Researcher: A helix glutamate beside a largely nonpolar loop marks this site on the target, a DUF7344 domain-containing protein from Halobacteria.

The target sequence is: MLIRGETLGSDVTHELSERDPSEFDADGDRLDELFDVLSHRHRRFVLDTLLTAALPVPVKELTTDLVEWEANRPVSGRSGDERDGIEISLVHNHLPKMADAGFVRYDAADRTVTLADRTDEVRPYLQAVVADGGDD

The starting nanobody is: QVQLVESGGGLVQPGGSLRLSCAASGFTVGDSRMTWVRQAPGKGPEWIAVIYLSGYTARTDSTKGRFTISRDNAKNTLYLQMTSLKPEDTALYYCAKNGRGPRMGVIEYRGPGTQVTVSS

This is the structural model for those sequences.
């Protein structure tokens, strides 16, 4: 904290004039991307799987588990999602979105998914959800 | 009702091999996601290898090429073939039946484990 204390000088007006509005939210674009990835329960399901399972995970196994998880959800809020609809969204929407944002790595040749550079950033948020005992 | 019993552990010299077995009852091994896990003294549990319902297998990078998971559905038994053993592999090894869904990595049932000690 020594450098921070040294920057507080006696000139309050000077400090205020030096603030760049973008400094308030300097990591905002990364945070927006992280929370966008976390905003869908199927993407949270994938991340929880990758952080807790043996890697890599076959896309076919992810699809099967996701379909079964959706079928076992409490009725109040469940859509009647079919396996084909879930698989299409996973393969063509969720995994590409998560890969583009750096949260998963998809191997098209093996059809498997594993961790990527940013995956660990979600761990505190997913651990909080799991600690609350929710399966959703 | 579900029961898992591991065997085949023991004391082995570095560079040696062991084959661990896990006899299952109360469920069918071939219909479940099955995992080998180890826990060394003073460390948390570490998954070693998984076999999926389809027969696809995955394993941790730290043991890649040395440990192979397999199953015999007729005997309802899971195996871990261990080769080129190192002192770092010393741990309690146990098999597990994993859950499905967002708790895919969560152990639903496990056995008491079999001790593997690699020492000269």

How are its mutants judged?

Modeller: Structures and outcomes are both computed, so every statement about binding rests on a modelled interface rather than a measurement. Each mutant is compared with the parent sequence, the best so far. Numbering is sequential along each chain, without an antibody scheme.

Researcher: What does A58T do in the binder's CDR2?

Modeller: The modelled interface improves, and the mutation is kept. Alanine only grazes the target loop, whereas threonine rests against target L55 and hydrogen-bonds to the backbone of P56. Its methyl and hydroxyl plausibly suit a nonpolar loop with exposed backbone.

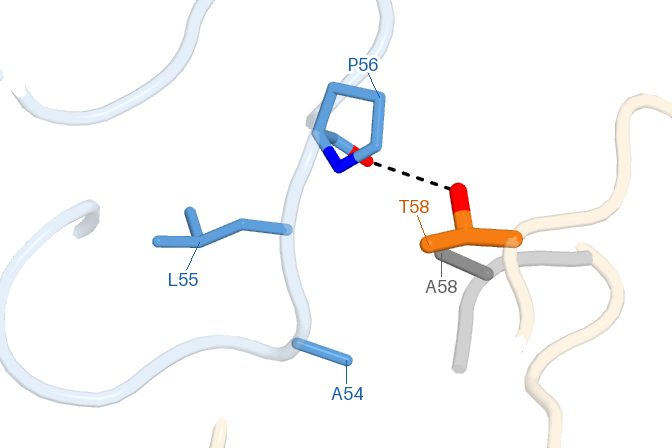
A58T beside target A54, L55 and P56, with the old side chain gray, the new one orange and target residues blue. Throughout, dashed lines are the polar contacts of just the one model drawn; the text follows the consensus of the predictions, so the two can differ.

Researcher: And Y52R, also in CDR2?

Modeller: Predicted binding is far weaker. The tyrosine lies against target P58 and E61 and hydrogen-bonds to the backbone of A54. With arginine, the binder cannot be placed reliably, so its new contacts are unknown.

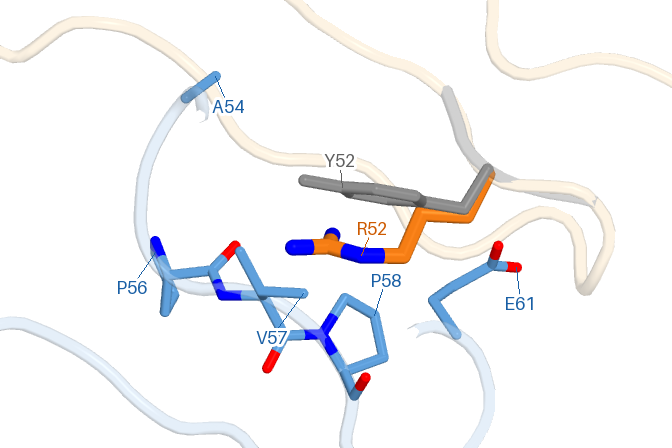
Y52R laid onto the parent's pose, with target A54, P56, V57, P58 and E61.

Researcher: What about Y52K with R100Y in CDR3?

Modeller: The modelled interface deteriorates sharply, and no dependable pose emerges. The binder gives up both the Y52 ring and the R100 salt bridge to target E68, so neither mutation can take the blame alone.

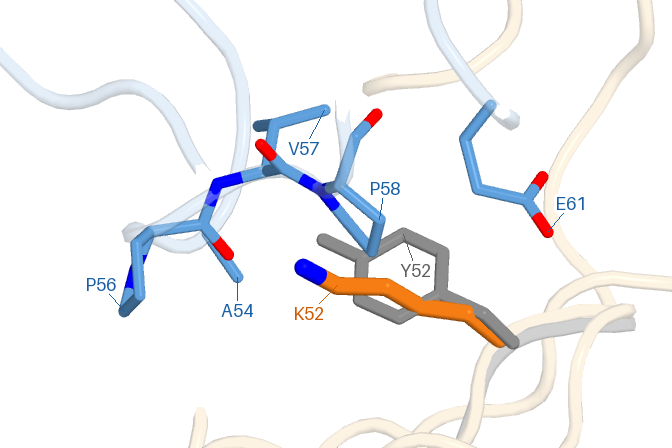
Y52K laid onto the parent's pose, with target A54, P56, V57, P58 and E61.

Researcher: How do R33P in CDR1 and G105I in CDR3 fare together?

Modeller: Much weaker binding is predicted, with the pose uncertain. Proline cannot replace the arginine's salt bridges to target E61 and D65, and isoleucine adds bulk where glycine skims target T52 and A53. Either could be responsible.

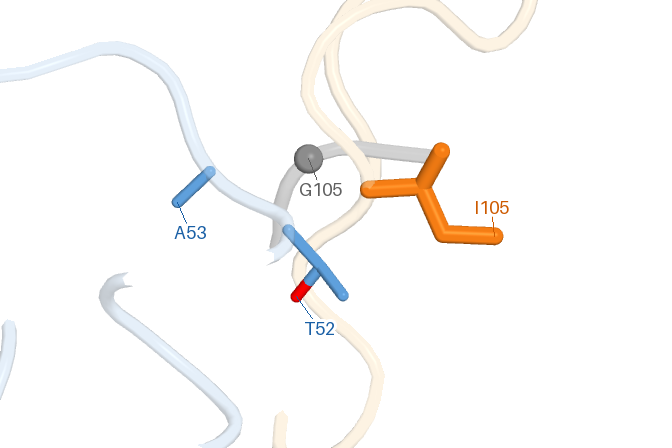
G105I beside target T52 and A53.

Researcher: What happens with M104Q in CDR3?

Modeller: Predicted binding becomes far weaker. Methionine nestles against target T49, A53 and V57. A polar amide probably suits that mostly nonpolar patch poorly, though the mutant has no trustworthy pose to confirm it.

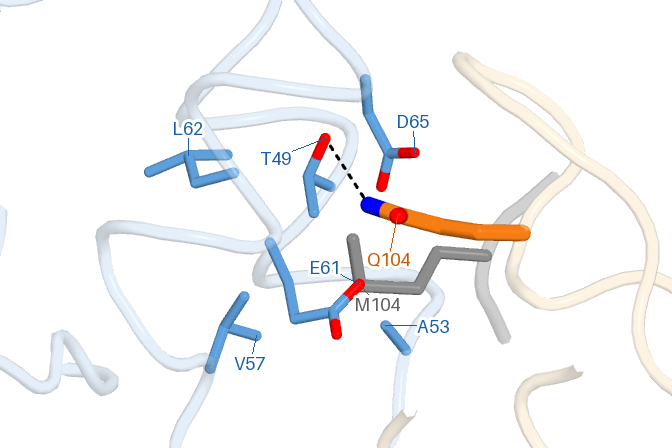
M104Q among target T49, A53, V57, E61, L62 and D65.

Researcher: And S54E in CDR2?

Modeller: Predicted binding is stronger, so it joins the parent sequence. Serine brushes target E61, and glutamate only brushes K60 and E61, which explains little. Elsewhere, binder Y52 gains packing against target V57, while binder M104 loses it against target A53.

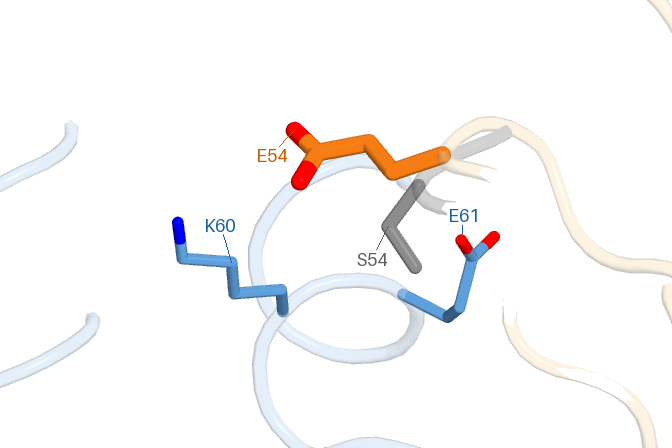
S54E near target K60 and E61.

Researcher: What does Y52W do?

Modeller: The modelled interface holds about level, and tyrosine stays. Tryptophan still covers target V57, P58 and E61 but lacks the hydrogen bond to A54. This suggests that aromatic packing matters more here than that bond.

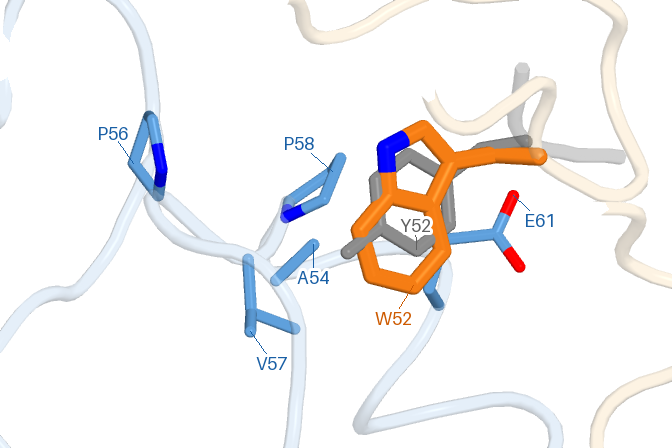
Y52W with target A54, P56, V57, P58 and E61.

Researcher: How about L53M in CDR2 with N98L in CDR3?

Modeller: Together they improve the modelled interface, and both are carried forward. Methionine repeats leucine's packing and backbone hydrogen bond with target E61, while binder position 98 has no steady target contact before or after. Binder E54 now presses against target P58 and E61, despite the latter's like charge, and binder T58 loses its bond to target P56. These contacts do not reveal which mutation helps.

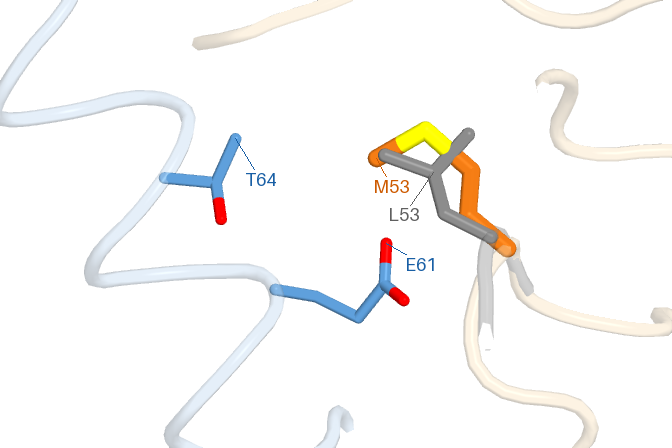
L53M beside target E61 and T64.

Researcher: What does Y52R do in this parent sequence?

Modeller: Again, predicted binding is far weaker. This time arginine has a pose, with a salt bridge to target E61 and hydrogen bonds to the backbones of A54 and P56. But packing on target V57 disappears, and binder R33 and M53 lose hydrogen bonds to E61. The added polar contacts apparently cannot make up for the ring and the disturbed neighbours.

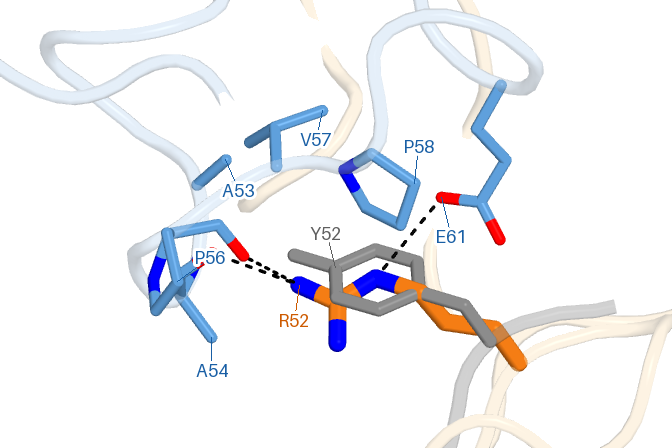
Y52R with target A53, A54, P56, V57, P58 and E61.

Researcher: And E54H combined with R103T in CDR3?

Modeller: The modelled interface deteriorates greatly. In the parent sequence, the glutamate contacts target P58 and E61, while the arginine hardly reaches target T52. The mutant has no reliable placement, leaving the cause unresolved.

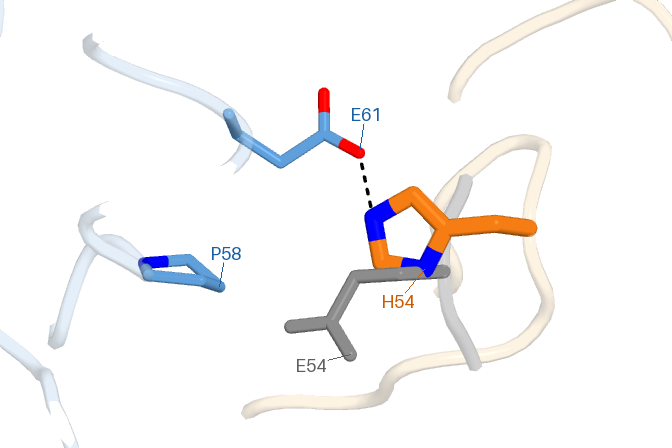
E54H near target P58 and E61.

Researcher: What comes of M53L with T58Y?

Modeller: The pair makes predicted binding much weaker. Leucine preserves the contacts with target E61. Tyrosine lies on target L55 and P56 but forfeits threonine's backbone bond, now to L55, and both it and binder V50 lack the earlier packing on target A54. The ring may be too bulky, although its effect is not isolated.

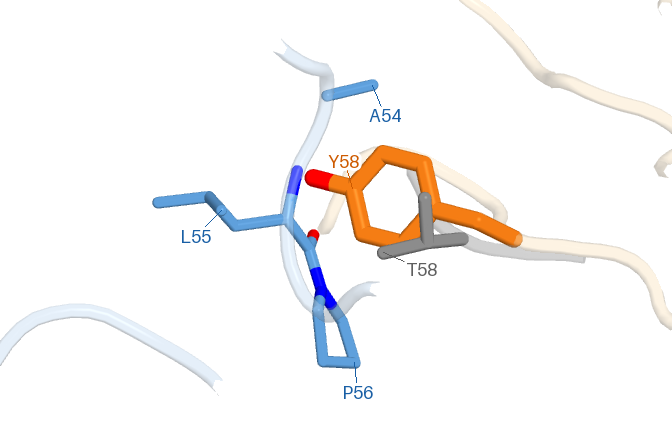
T58Y beside target A54, L55 and P56.

Researcher: And V50L in CDR2?

Modeller: The modelled interface deteriorates. Valine sits against target A54, whereas the longer leucine scarcely meets it, and binder E54 and T58 also lose packing. Both side chains are nonpolar, so shape is the likely issue.

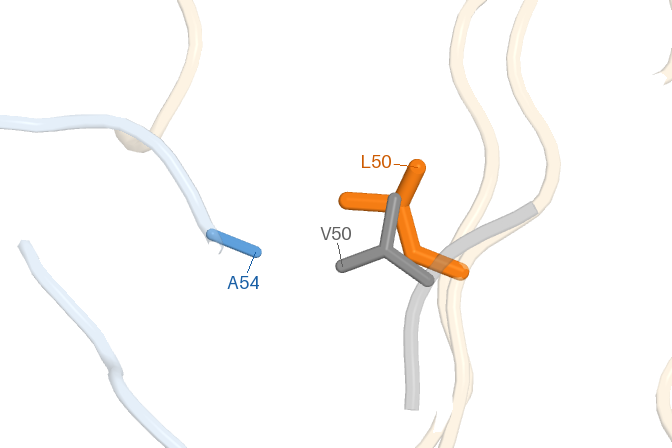
V50L next to target A54.

Researcher: What about the reversion T58A?

Modeller: Weaker binding is predicted. Alanine surrenders the packing on target A54 and L55 and the hydrogen bond to the L55 backbone. Binder P102 and G105 also lose backbone bonds to target T52, suggesting that threonine helps seat the wider interface.

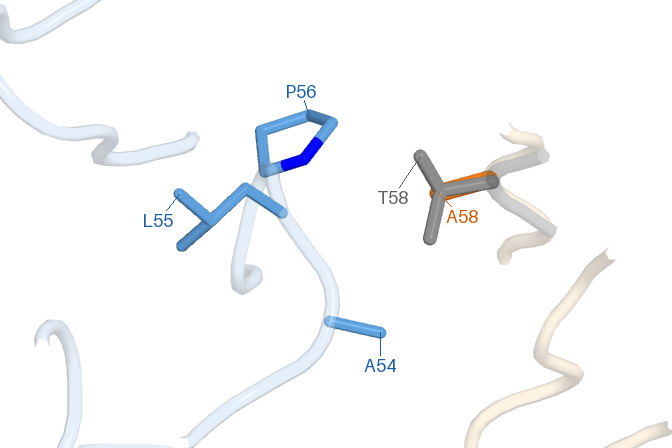
T58A beside target A54, L55 and P56.

Researcher: How does M53H fare?

Modeller: The modelled interface deteriorates severely. Histidine retains the backbone hydrogen bond to target E61 but not the packing, and binder R33, E54 and M104 each lose a contact with that glutamate. A rigid, polar ring seems to fit here less well than an aliphatic chain.

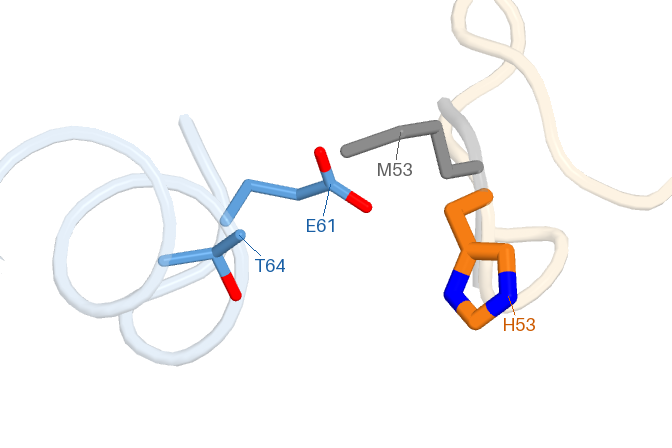
M53H beside target E61 and T64.

Researcher: And M104R?

Modeller: Predicted binding is weaker. Arginine forms a salt bridge with target D48, hydrogen-bonds to T49 and lies along F45, T49 and D65. However, it abandons methionine's packing on target A53, V57 and E61, and CDR2 loses contacts too. As with glutamine, losing the nonpolar fit is a plausible cost.

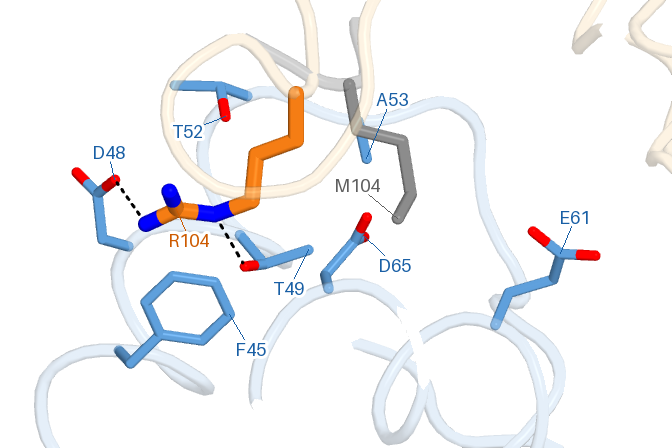
M104R among target F45, D48, T49, T52, A53, E61 and D65.

Researcher: Which design is best overall?

Modeller: The one carrying L53M, S54E, A58T and N98L. Its predicted binding is far stronger than the starting nanobody's, and its interface is modelled with confidence.

Its sequence is: QVQLVESGGGLVQPGGSLRLSCAASGFTVGDSRMTWVRQAPGKGPEWIAVIYMEGYTTRTDSTKGRFTISRDNAKNTLYLQMTSLKPEDTALYYCAKLGRGPRMGVIEYRGPGTQVTVSS

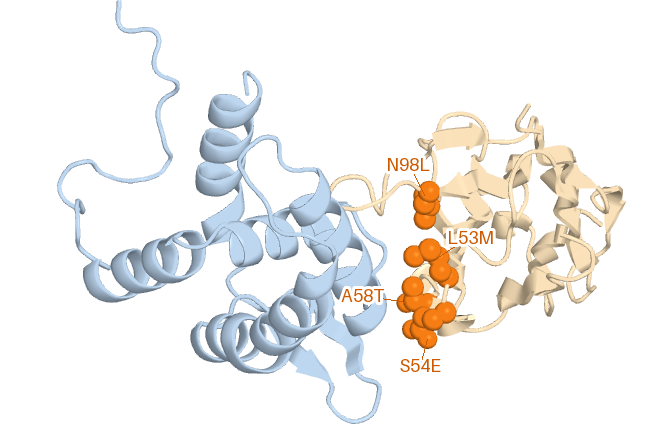
The whole final complex, with the target pale blue, the binder pale orange and side chains that differ from the start as orange spheres.

Researcher: So what does this target want from a binder?

Modeller: The predictions favor a CDR2 fitted closely to the target's A54 to P58 loop and E61. On the binder, that means compact valine at 50, an aromatic ring at 52, an aliphatic chain such as methionine at 53, and threonine at 58 for packing and a backbone bond. Glutamate is preferred to serine at 54, for unclear reasons.

Along the target's helices, the favored design keeps binder R33 against E61 and D65, and binder R100 against E68, although neither arginine is mutated alone. Binder M104 supplies nonpolar packing, while the backbones of G101, P102 and G105 add hydrogen bonds.

The predictions discourage positive charge at binder position 52, polar replacements at 104, histidine at 53, leucine at 50 and alanine at 58. Acidic as this site is, they do not reward a new salt bridge that comes at the expense of existing packing.